The starting design is an antibody Fv set against a TrmB N-terminal domain-containing transcription regulator from Desulfoluna.

Target sequence: MHMDQKIFTLGLPTETVSCYLLLTGLADQDLPLTRRGVEPLWAGDAAGFHAALGELERRGVIAIPEEADAPLRLLPPEMWRD

Starting Fv: VH: EVQLVESGGGLVQPGGSLRLSCAASGFTLSILGMSWVRQAPGKGLEWVSVILGKNLTNYADSVKGRFTISRHNSKNTLYLQMNSLRAEDTAVYYCARLLGADSVWGQGTTVTVSS VL: DIVMTQSPSFLSASVGDRVTITCRASQGINNVVAWYQQKPGKAPKLLIYANDKLQSGVPSRFSGSGSGTEFTLTISSLQPEDFATYYCQQLDWHLRSTFGQGTKLEIK

Co-folded model of the target and the binder:
């Protein structure tokens, strides 16, 4: 189980929280978390997806690799910034 | 101002089908995780189903293969299609947006499965 | 599935009492517990999310704590409006979510 409810305490926009929930859901199914693989499963537009990922990275929730085909890393809640 | 309103409950015979609706207002439901939760008369709460992203879904074992969660983006509405209904499916059905501090529940709609 | 077991199932108490309701998970879980209050004929009302965060508009006499497999809801000084049924929930948005069986809190 990859989801941590601390995500709800960070004051993130609901779209950004929804992106986190999608990422953790895929991780729990052992599916790769590449940006290329996840974007088609996002219910919003591409700009919204990349904005949500950027905000999650700024808050220390994820690490985004340089290559789009390399998997995102879900960071432990101890690293998340309020 | 954020509201969820369930409808479509009623009396149905065993083996029958019913589709529940949950109309959302005050937010756009298509991008959020949404859930169905039920409560049998005099019993506790039982999670039924969730939908995330475009179509990442999951179901309780008791309903898997018989129930389908979906949503209609232009109508801002969540659905629960219930097939092969059984007496144990009798309950009040709630839709819910479960987002920590931003969580919202509907008022519920009653489904009765009886001969 | 993760089973959430509440204790006690029934609790009788007086106004002003401190009450504690316990929820145990069948395996370890990470800060995924919420607590709800439900009155007859009403939808559940969220009290505590993320294990220990108080929902807006909920009185400060309510608090949550715990980790791993054991979680508690505490009411520090019971009020007349607090007589209700209480549920814990583990929130596994991606696989499954489960509720405890409930604790009915009654006036002594």
């Amino acid at each position: 189980m990859h989801m941590d409810q601390k995500i709800f305490t960070l004051g993130l926009p609901t779209e950004t929280v929804s992106c986190y929930l999608l990422l953790t859901g895929l991780a729990d199914q052992d599916l790769p978390l590449t940006r290329r693989g996840v974007e088609p499963l996002w219910a919003g537009d591409a700009a919204g997806f990349h904005a949500a990922l950027g905000e999650l990275e700024r808050r220390g929730v994820i690490a985004i690799p340089e290559e789009a085909d390399a998997p995102l890393r879900l960071l432990p809640p101890e690293m998340w910034r309020d | 101002e954020v509201q969820l309103v369930e409808s479509g409950g009623g009396l149905v015979q065993p083996g029958g089908s019913l589709r529940l609706s949950c109309a959302a207002s005050g937010f756009t439901l298509s991008i959020l995780g949404m859930s169905w939760v039920r409560q049998a008369p005099g019993k506790g709460l039982e999670w039924v189903s969730v939908i995330l992203g475009k179509n990442l879904t999951n179901y309780a074992d008791s309903v898997k293969g018989r129930f389908t969660i979906s949503r209609h983006n232009s109508k801002n509405t969540l659905y629960l299609q219930m097939n092969s209904l059984r007496a144990e499916d009798t309950a009040v059905y709630y839709c819910a947006r479960l987002l920590g501090a931003d969580s919202v529940w509907g008022q519920g709609t009653t489904v009765t499965v009886s001969s | 599935d993760i089973v959430m077991t509440q204790s006690p199932s029934f609790l009788s108490a007086s106004v002003g009492d401190r009450v504690t309701i316990t929820c145990r998970a069948s395996q370890g879980i990470n800060n995924v517990v919420a607590w709800y209050q439900q009155k007859p004929g009403k939808a559940p009302k969220l009290l505590i999310y993320a294990n220990d965060k108080l929902q807006s508009g909920v009185p400060s006499r309510f608090s949550g704590s715990g980790s791993g497999t054991e979680f508690t809801l505490t009411i520090s000084s019971l009020q007349p409006e607090d007589f209700a049924t209480y549920y814990c929930q583990q929130l596994d948005w991606h696989l499954r979510s489960t509720f405890g069986q409930g604790t009915k809190l009654e006036i002594k």

Binder residues carry H: for the heavy chain or L: for the light chain, numbered sequentially along each; target residues have no prefix. The heavy chain lies against the helical stretch from Thr14 to Gly25 and reaches Pro40, Leu41 and Ala43. The light chain covers the N-terminal residues Met1, Met3, Gln5, Phe8 and Thr9, and also meets Leu21 and Gly25.

All structures and outcomes here are computed predictions, and none has been checked by experiment. Each mutant is made from and compared with the incumbent, the best design so far.

## Leucine in CDR-H3

What does H:G100L do to the starting design?

It ranks far lower. H:Gly100 only grazes Phe8, and the mutant has no reliable binding pose. Glycine may supply clearance or a backbone shape that leucine cannot.

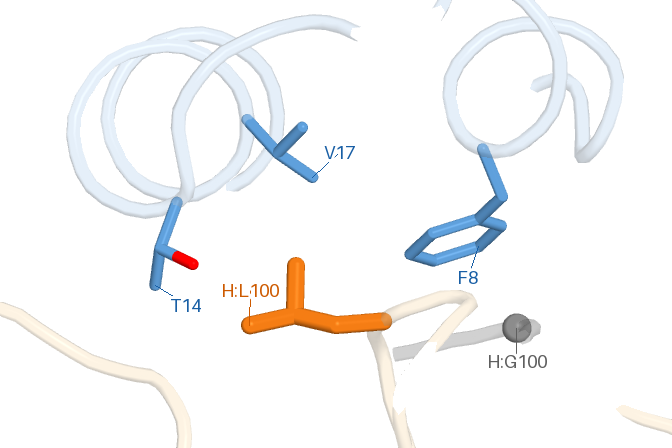
H:G100L near Phe8, Thr14 and Val17, with the old side chain gray, the new one orange and target residues blue. The close-ups each come from a single predicted structure, whose polar contacts are dashed; the description keeps to bonds found in a majority of the models.

## Smaller side chains

How do H:S30G, L:N30A and L:L95G fare together?

The set is predicted to be very harmful. H:Ser30 brushes Ala43, L:Asn30 brushes Asp4, and L:Leu95 has no consistent partner. No dependable pose emerges after trimming them. Such light contacts do not explain the loss, and no single change can be blamed.

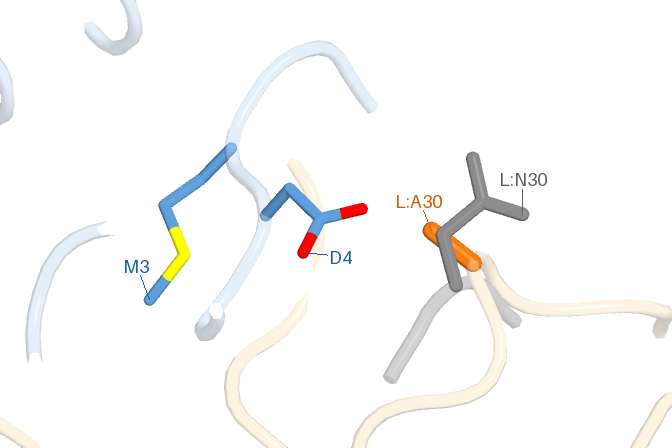
L:N30A near Met3 and Asp4, with the mutant overlaid on the incumbent's pose.

## Threonine in CDR-L2

What follows from L:A50T?

The modelled interaction gets much weaker. L:Ala50 rests against Gln5 and hydrogen-bonds to it through its own backbone. With threonine the complex cannot be placed confidently, perhaps because so close an approach leaves little room beyond a methyl group.

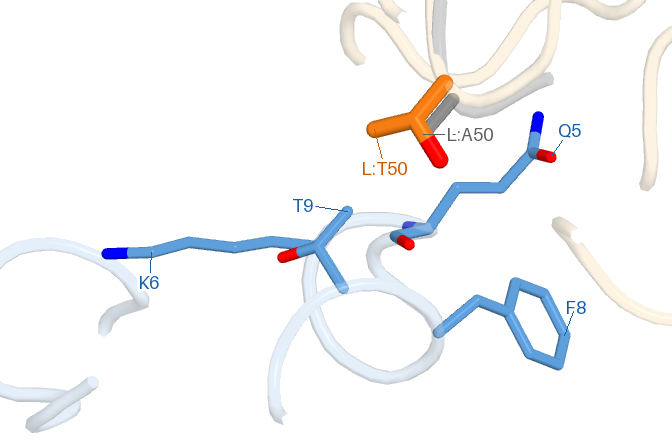
L:A50T near Gln5, Phe8 and Thr9, with the mutant overlaid on the incumbent's pose.

## Changes across three loops

Where does the combination of H:G33F, H:G53D and L:W93H rank?

Far lower, and without a trustworthy pose. H:Gly33 skims Ser18, H:Gly53 skims Leu22, Leu41 and Ala43, and L:Trp93 packs against Met3 and Leu21. Added bulk at the glycines or a smaller nonpolar surface at L:93 could each contribute.

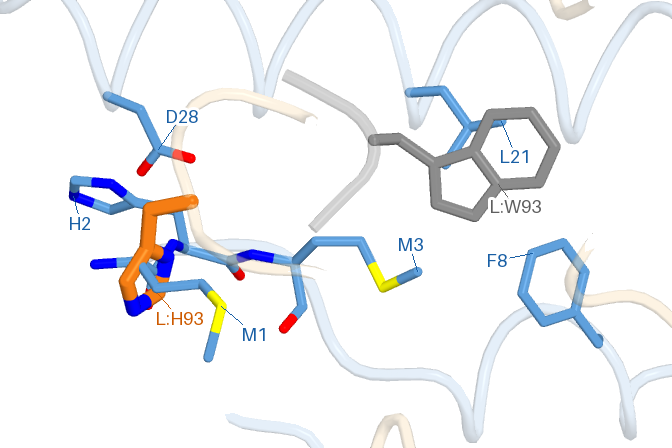
L:W93H near Met1, Met3 and Leu21, with the mutant overlaid on the incumbent's pose.

## Aspartate in CDR-H2

What about H:G53D alone?

The modelled interaction gets weaker. Aspartate finds no steady partner, and the pose shifts. H:Lys54 loses its hydrogen bonds to the Pro40 and Leu41 backbone and its packing on Leu41. New contacts from H:Leu32 to Glu15, and from H:Gly33 and H:Leu52 to Ser18, evidently do not compensate. Glycine probably lets this loop sit close to a nonpolar patch.

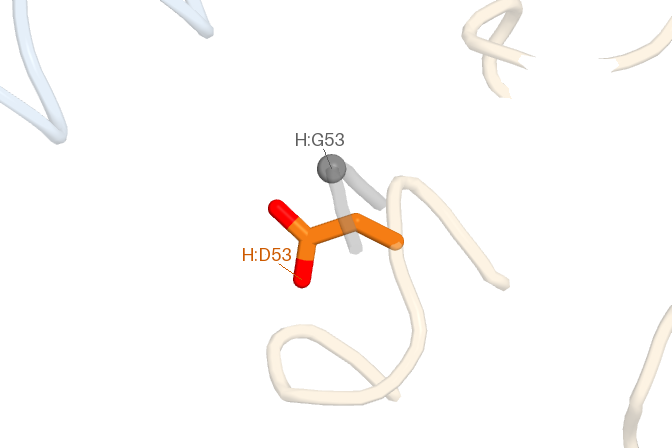
H:G53D, with the old binder overlaid on the new pose and no target residue near enough to draw.

## Larger side chains

How does the Fv respond to H:G53K, H:G100Y and L:Q90F?

This mutant ranks much lower and yields no credible pose. L:Gln90 has no lasting target contact, while the glycines sit near Leu41 and Phe8 respectively. Replacing either glycine has already been costly, so crowding is plausible, though the three effects cannot be separated.

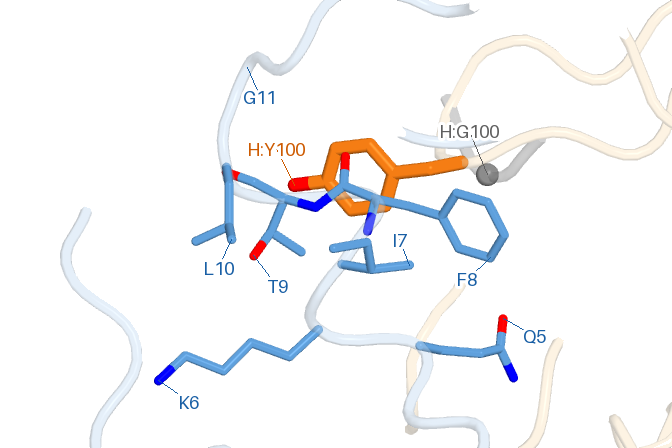
H:G100Y near Phe8, Thr9 and Leu10, with the mutant overlaid on the incumbent's pose.

## Phenylalanine at L:92

What is the effect of L:D92F in CDR-L3?

The modelled interaction gets stronger, and this mutant becomes the incumbent. L:Asp92 touches Met1 but sits near the like-charged Asp28. Phenylalanine removes that likely repulsion and packs against the nonpolar Met3 and Leu21.

Elsewhere, hydrogen bonds form from H:Asp102 to Thr14 and from L:Asn30 to the Met3 backbone. L:Val32 loses its hydrogen bond to Gln5, L:Trp93 leaves Leu21, and H:Leu99 leaves Phe8.

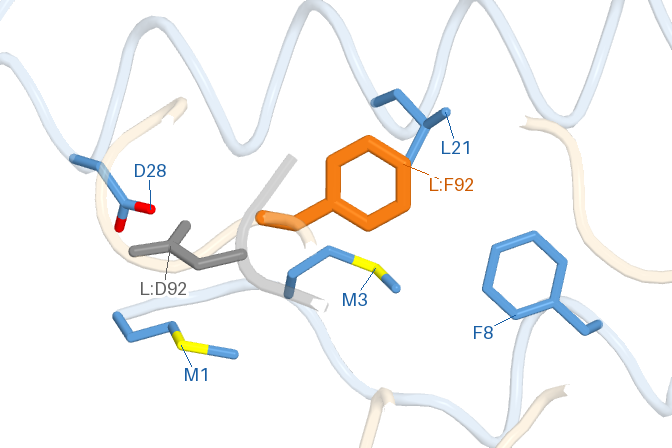
L:D92F among Met1, Met3, Leu21 and Asp28.

## Tryptophan in CDR-H1

How does H:I31W compare with the incumbent?

It ranks far lower. H:Ile31 lies against Glu15 and Ala43, whereas tryptophan meets Trp42 instead. The hydrogen bonds from H:Lys54 to Pro40 and from H:Asp102 to Thr14 disappear, as does H:Leu99's packing on Thr14. The large ring seems to unseat the heavy chain.

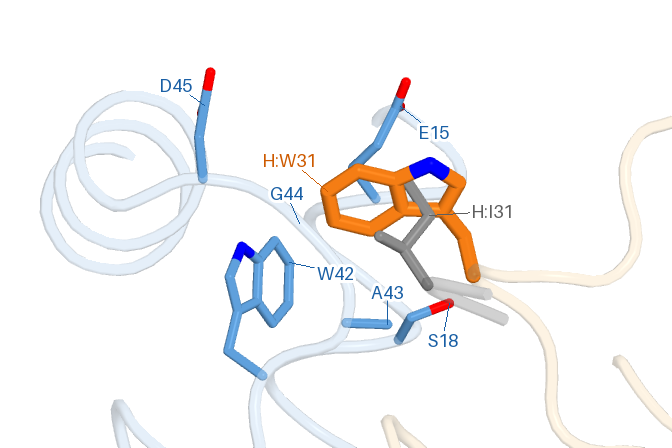
H:I31W near Glu15, Trp42 and Ala43.

## Three heavy-chain positions

What happens with H:L32V, H:G53K and H:L56E?

Together they are predicted to be very harmful, leaving no reliable pose. H:Leu32 packs on Thr14, H:Gly53 lies near Leu41, and H:Leu56 covers Leu22, Gly25 and Leu26. The set shortens one contact and brings charges to nonpolar surface, any of which might be responsible.

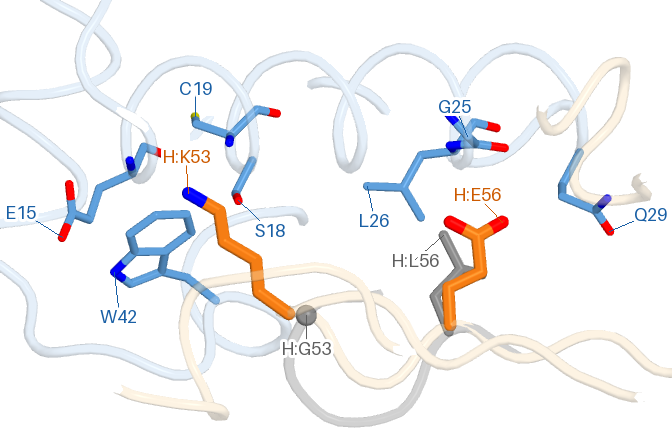
H:L56E and H:G53K near Ser18, Gly25, Leu26 and Trp42, with the mutant overlaid on the incumbent's pose.

## Phenylalanine at L:94

Where does L:H94F in CDR-L3 rank?

Higher, so it is carried forward. In the incumbent, L:His94 touches Asp28 and hydrogen-bonds to its backbone. Phenylalanine gives that up to pack on Leu21, which L:Phe92 releases. Covering this leucine from L:94 appears to be worth more than the polar contact. H:Gly33 also gains a backbone hydrogen bond to Ser18, although H:Leu99 loses Thr14.

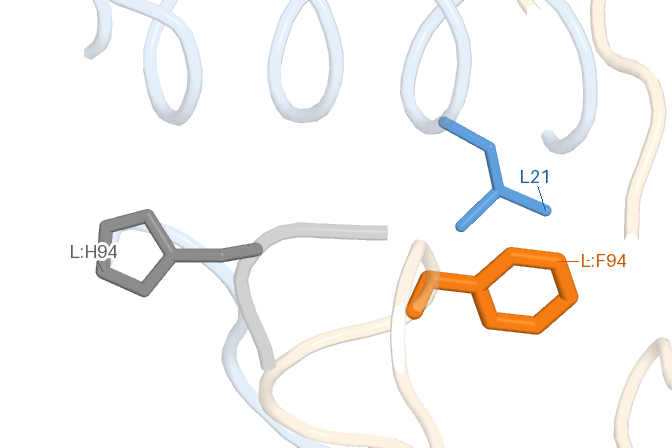
L:H94F beside Leu21, with the old binder overlaid on the new pose.

## Changes in both chains

What do H:N55V, L:K53S and L:F92Y do together?

They are predicted to be helpful, and all three enter the incumbent. L:Tyr92 keeps phenylalanine's packing on Met1 and Met3 and adds a hydrogen bond to the Met1 backbone. H:Val55 only brushes Leu41, as asparagine did, and L:Ser53 has less contact with Thr9 than lysine had.

L:Asn31 and the L:Ala50 backbone also gain hydrogen bonds to Gln5. These polar contacts may explain the gain, but no single change can take the credit.

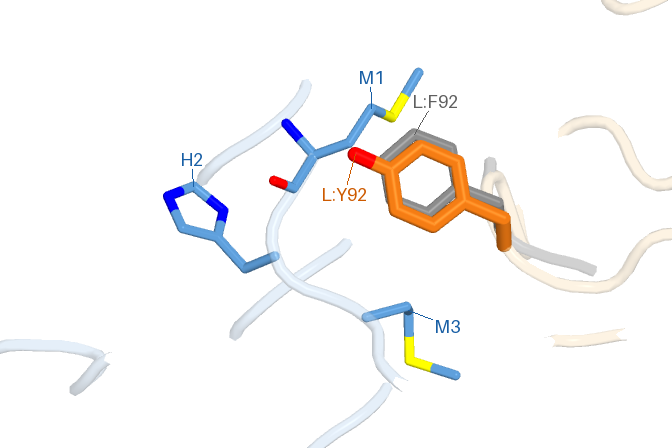
L:F92Y beside Met1, His2 and Met3.

## CDR-H3 in a new background

How does H:G100L fare in this incumbent?

Again it ranks far lower. This time leucine packs on Phe8, which glycine only grazes, but three links go: H:Leu32 to Glu15, H:Gly33 to Ser18 and H:Asp102 to Thr14. Filling this space apparently lifts the heavy chain off the helix.

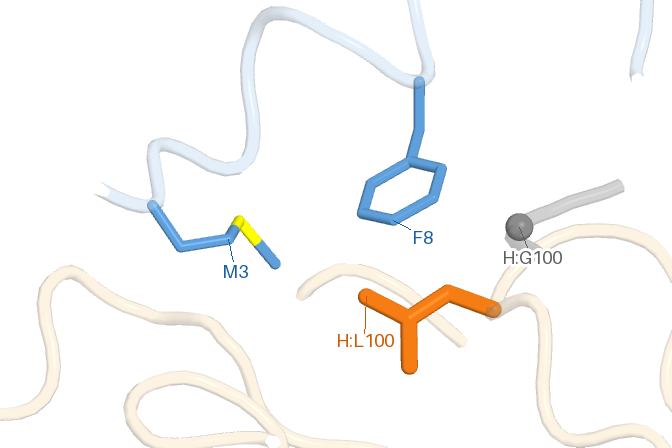
H:G100L near Met3 and Phe8.

## Glutamine in CDR-L2

What comes of L:A50Q?

The modelled interaction weakens sharply. Glutamine keeps alanine's packing and backbone hydrogen bond with Gln5, so the local contacts do not explain it. Farther away, the heavy chain loses links to Glu15, Ser18 and Pro40. As with threonine, extra bulk may disturb how the whole Fv sits.

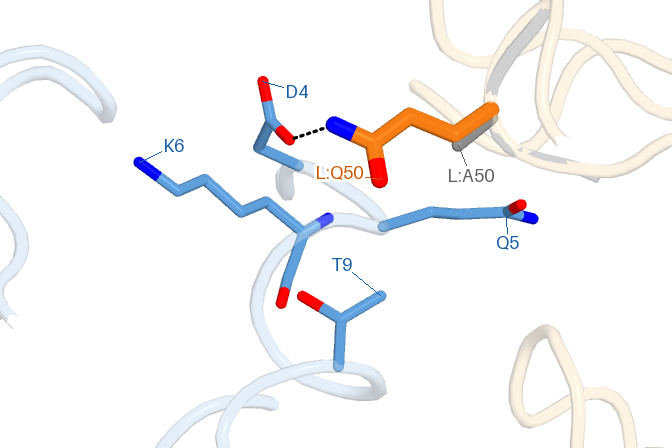
L:A50Q near Gln5 and Thr9, with the old binder overlaid on the new pose.

## Both CDR3 loops

How do H:G100L, L:Y92F and L:W93Y rank as a group?

Much lower. H:Leu100 again meets Phe8 while heavy-chain contacts with Thr14, Glu15 and Ser18 are lost. L:Phe92 touches Met1 but lacks tyrosine's hydrogen bond and Met3 contact; L:Tyr93 rests on Met1 as tryptophan did. Since H:G100L alone causes a large drop, the light-chain changes cannot be judged.

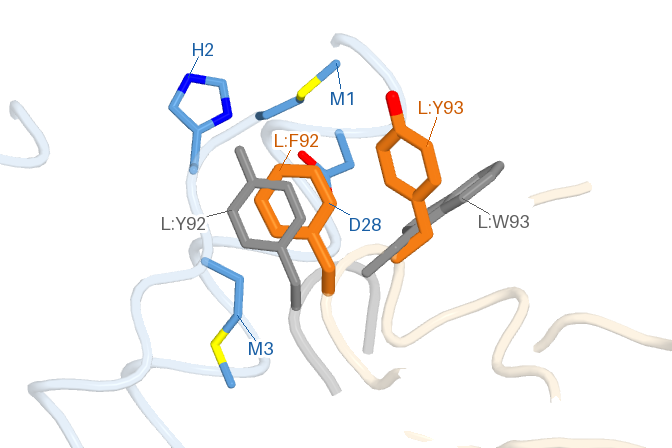
L:Y92F and L:W93Y near Met1, Met3 and Asp28.

## Tryptophan in CDR-H2

What does H:L56W do?

It is predicted to be very harmful, and no convincing pose remains. H:Leu56 fits against Leu22, Gly25 and Leu26. Tryptophan is also hydrophobic, but its rigid rings are probably too large for this spot on the helix.

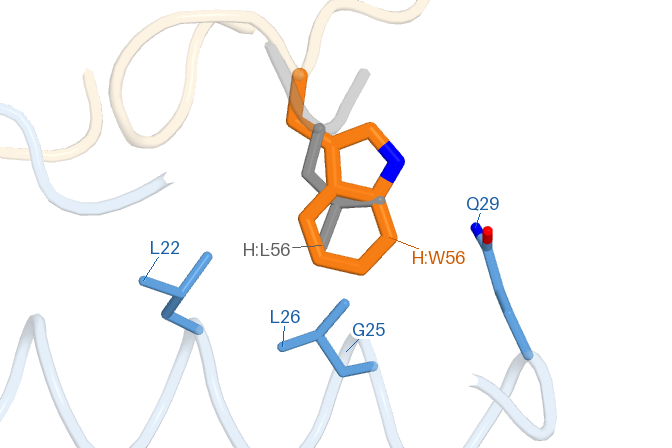
H:L56W near Leu22, Gly25, Leu26 and Gln29.

## Lysine in CDR-L1

How does L:V32K affect the interface?

The modelled interaction becomes far weaker. L:Val32 packs among Met3, Asp4 and Phe8. Lysine keeps Met3 and hydrogen-bonds to the Met1 and Met3 backbone, but leaves Asp4 and Phe8, while heavy-chain contacts with Glu15, Ser18 and Trp42 vanish. A compact nonpolar side chain seems to fit better than a long charged one.

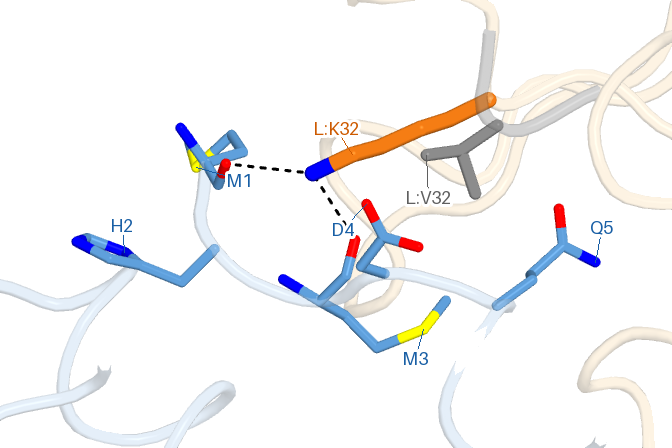
L:V32K near Met1, Met3 and Asp4, with the old binder overlaid on the new pose.

## Tryptophan at L:92

Where does L:Y92W stand against the incumbent?

It ranks far lower. Tryptophan still packs on Met1 and Met3, but its hydrogen bond goes to the backbone of Met3 instead of Met1. L:Asn30 swaps packing on Asp4 for a hydrogen bond and loses its backbone link to Gln5, and H:Leu32 leaves Glu15. The site appears to suit a single aromatic ring better than a fused pair.

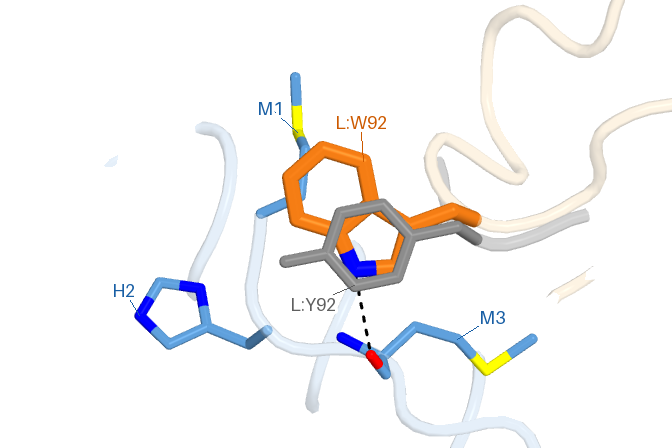
L:Y92W beside Met1, His2 and Met3.

## Asparagine in CDR-H1

What is the effect of H:S30N?

It is predicted to be harmless, ranking about the same, and the incumbent stays. Serine just brushes Ala43, while asparagine hydrogen-bonds to its backbone and H:Ile31 gains packing there. The bond may add little because water competes for such polar groups.

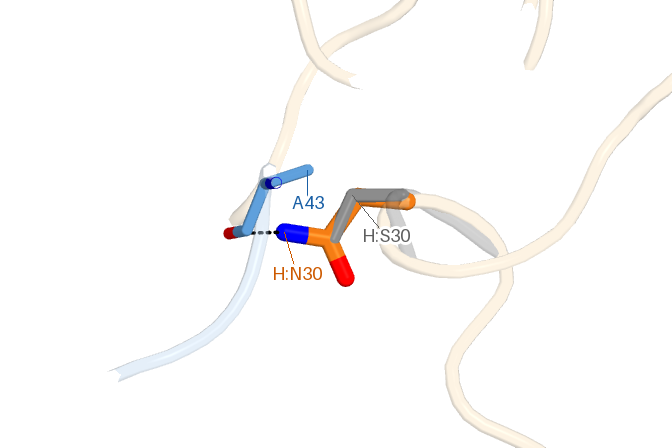
H:S30N beside Ala43.

## The overall best design

The best design carries H:N55V, L:K53S, L:D92Y (by way of phenylalanine) and L:H94F. It ranks far higher than the start, and its interface is predicted with confidence.

Final Fv: VH: EVQLVESGGGLVQPGGSLRLSCAASGFTLSILGMSWVRQAPGKGLEWVSVILGKVLTNYADSVKGRFTISRHNSKNTLYLQMNSLRAEDTAVYYCARLLGADSVWGQGTTVTVSS VL: DIVMTQSPSFLSASVGDRVTITCRASQGINNVVAWYQQKPGKAPKLLIYANDSLQSGVPSRFSGSGSGTEFTLTISSLQPEDFATYYCQQLYWFLRSTFGQGTKLEIK

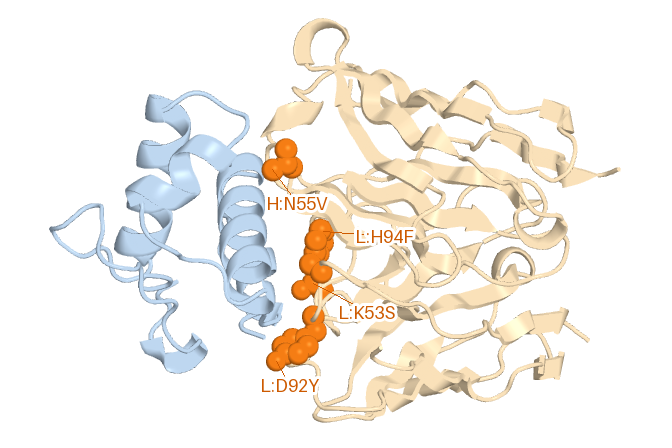
The whole final complex, with the target pale blue, the binder pale orange and side chains that differ from the start as orange spheres.

## What this target wants

On the light chain, the predictions favor a single aromatic ring at L:92 against Met1 and Met3, with tyrosine in the best design, and phenylalanine at L:94 against Leu21. They favor compact L:Val32 between Met3 and Phe8, and small L:Ala50 at Gln5. L:Asn30 and L:Asn31 supply hydrogen bonds to the same N-terminal stretch.

On the heavy chain, they favor medium aliphatic side chains: H:Ile31 on Glu15 and H:Leu56 on Leu22, Gly25 and Leu26, supported by H:Leu32 and H:Leu52. Glycine is preferred at H:53 and H:100. The modelled polar anchors join H:Lys54 to the Pro40 and Leu41 backbone, the H:Gly33 backbone to Ser18, and H:Asp102 to Thr14.

The predictions argue against an acidic L:92 near Asp28, lysine at L:32, added bulk at L:50 or H:100, and tryptophan at H:31, H:56 or L:92. A new local contact tends not to pay when the heavy chain loses its hold elsewhere.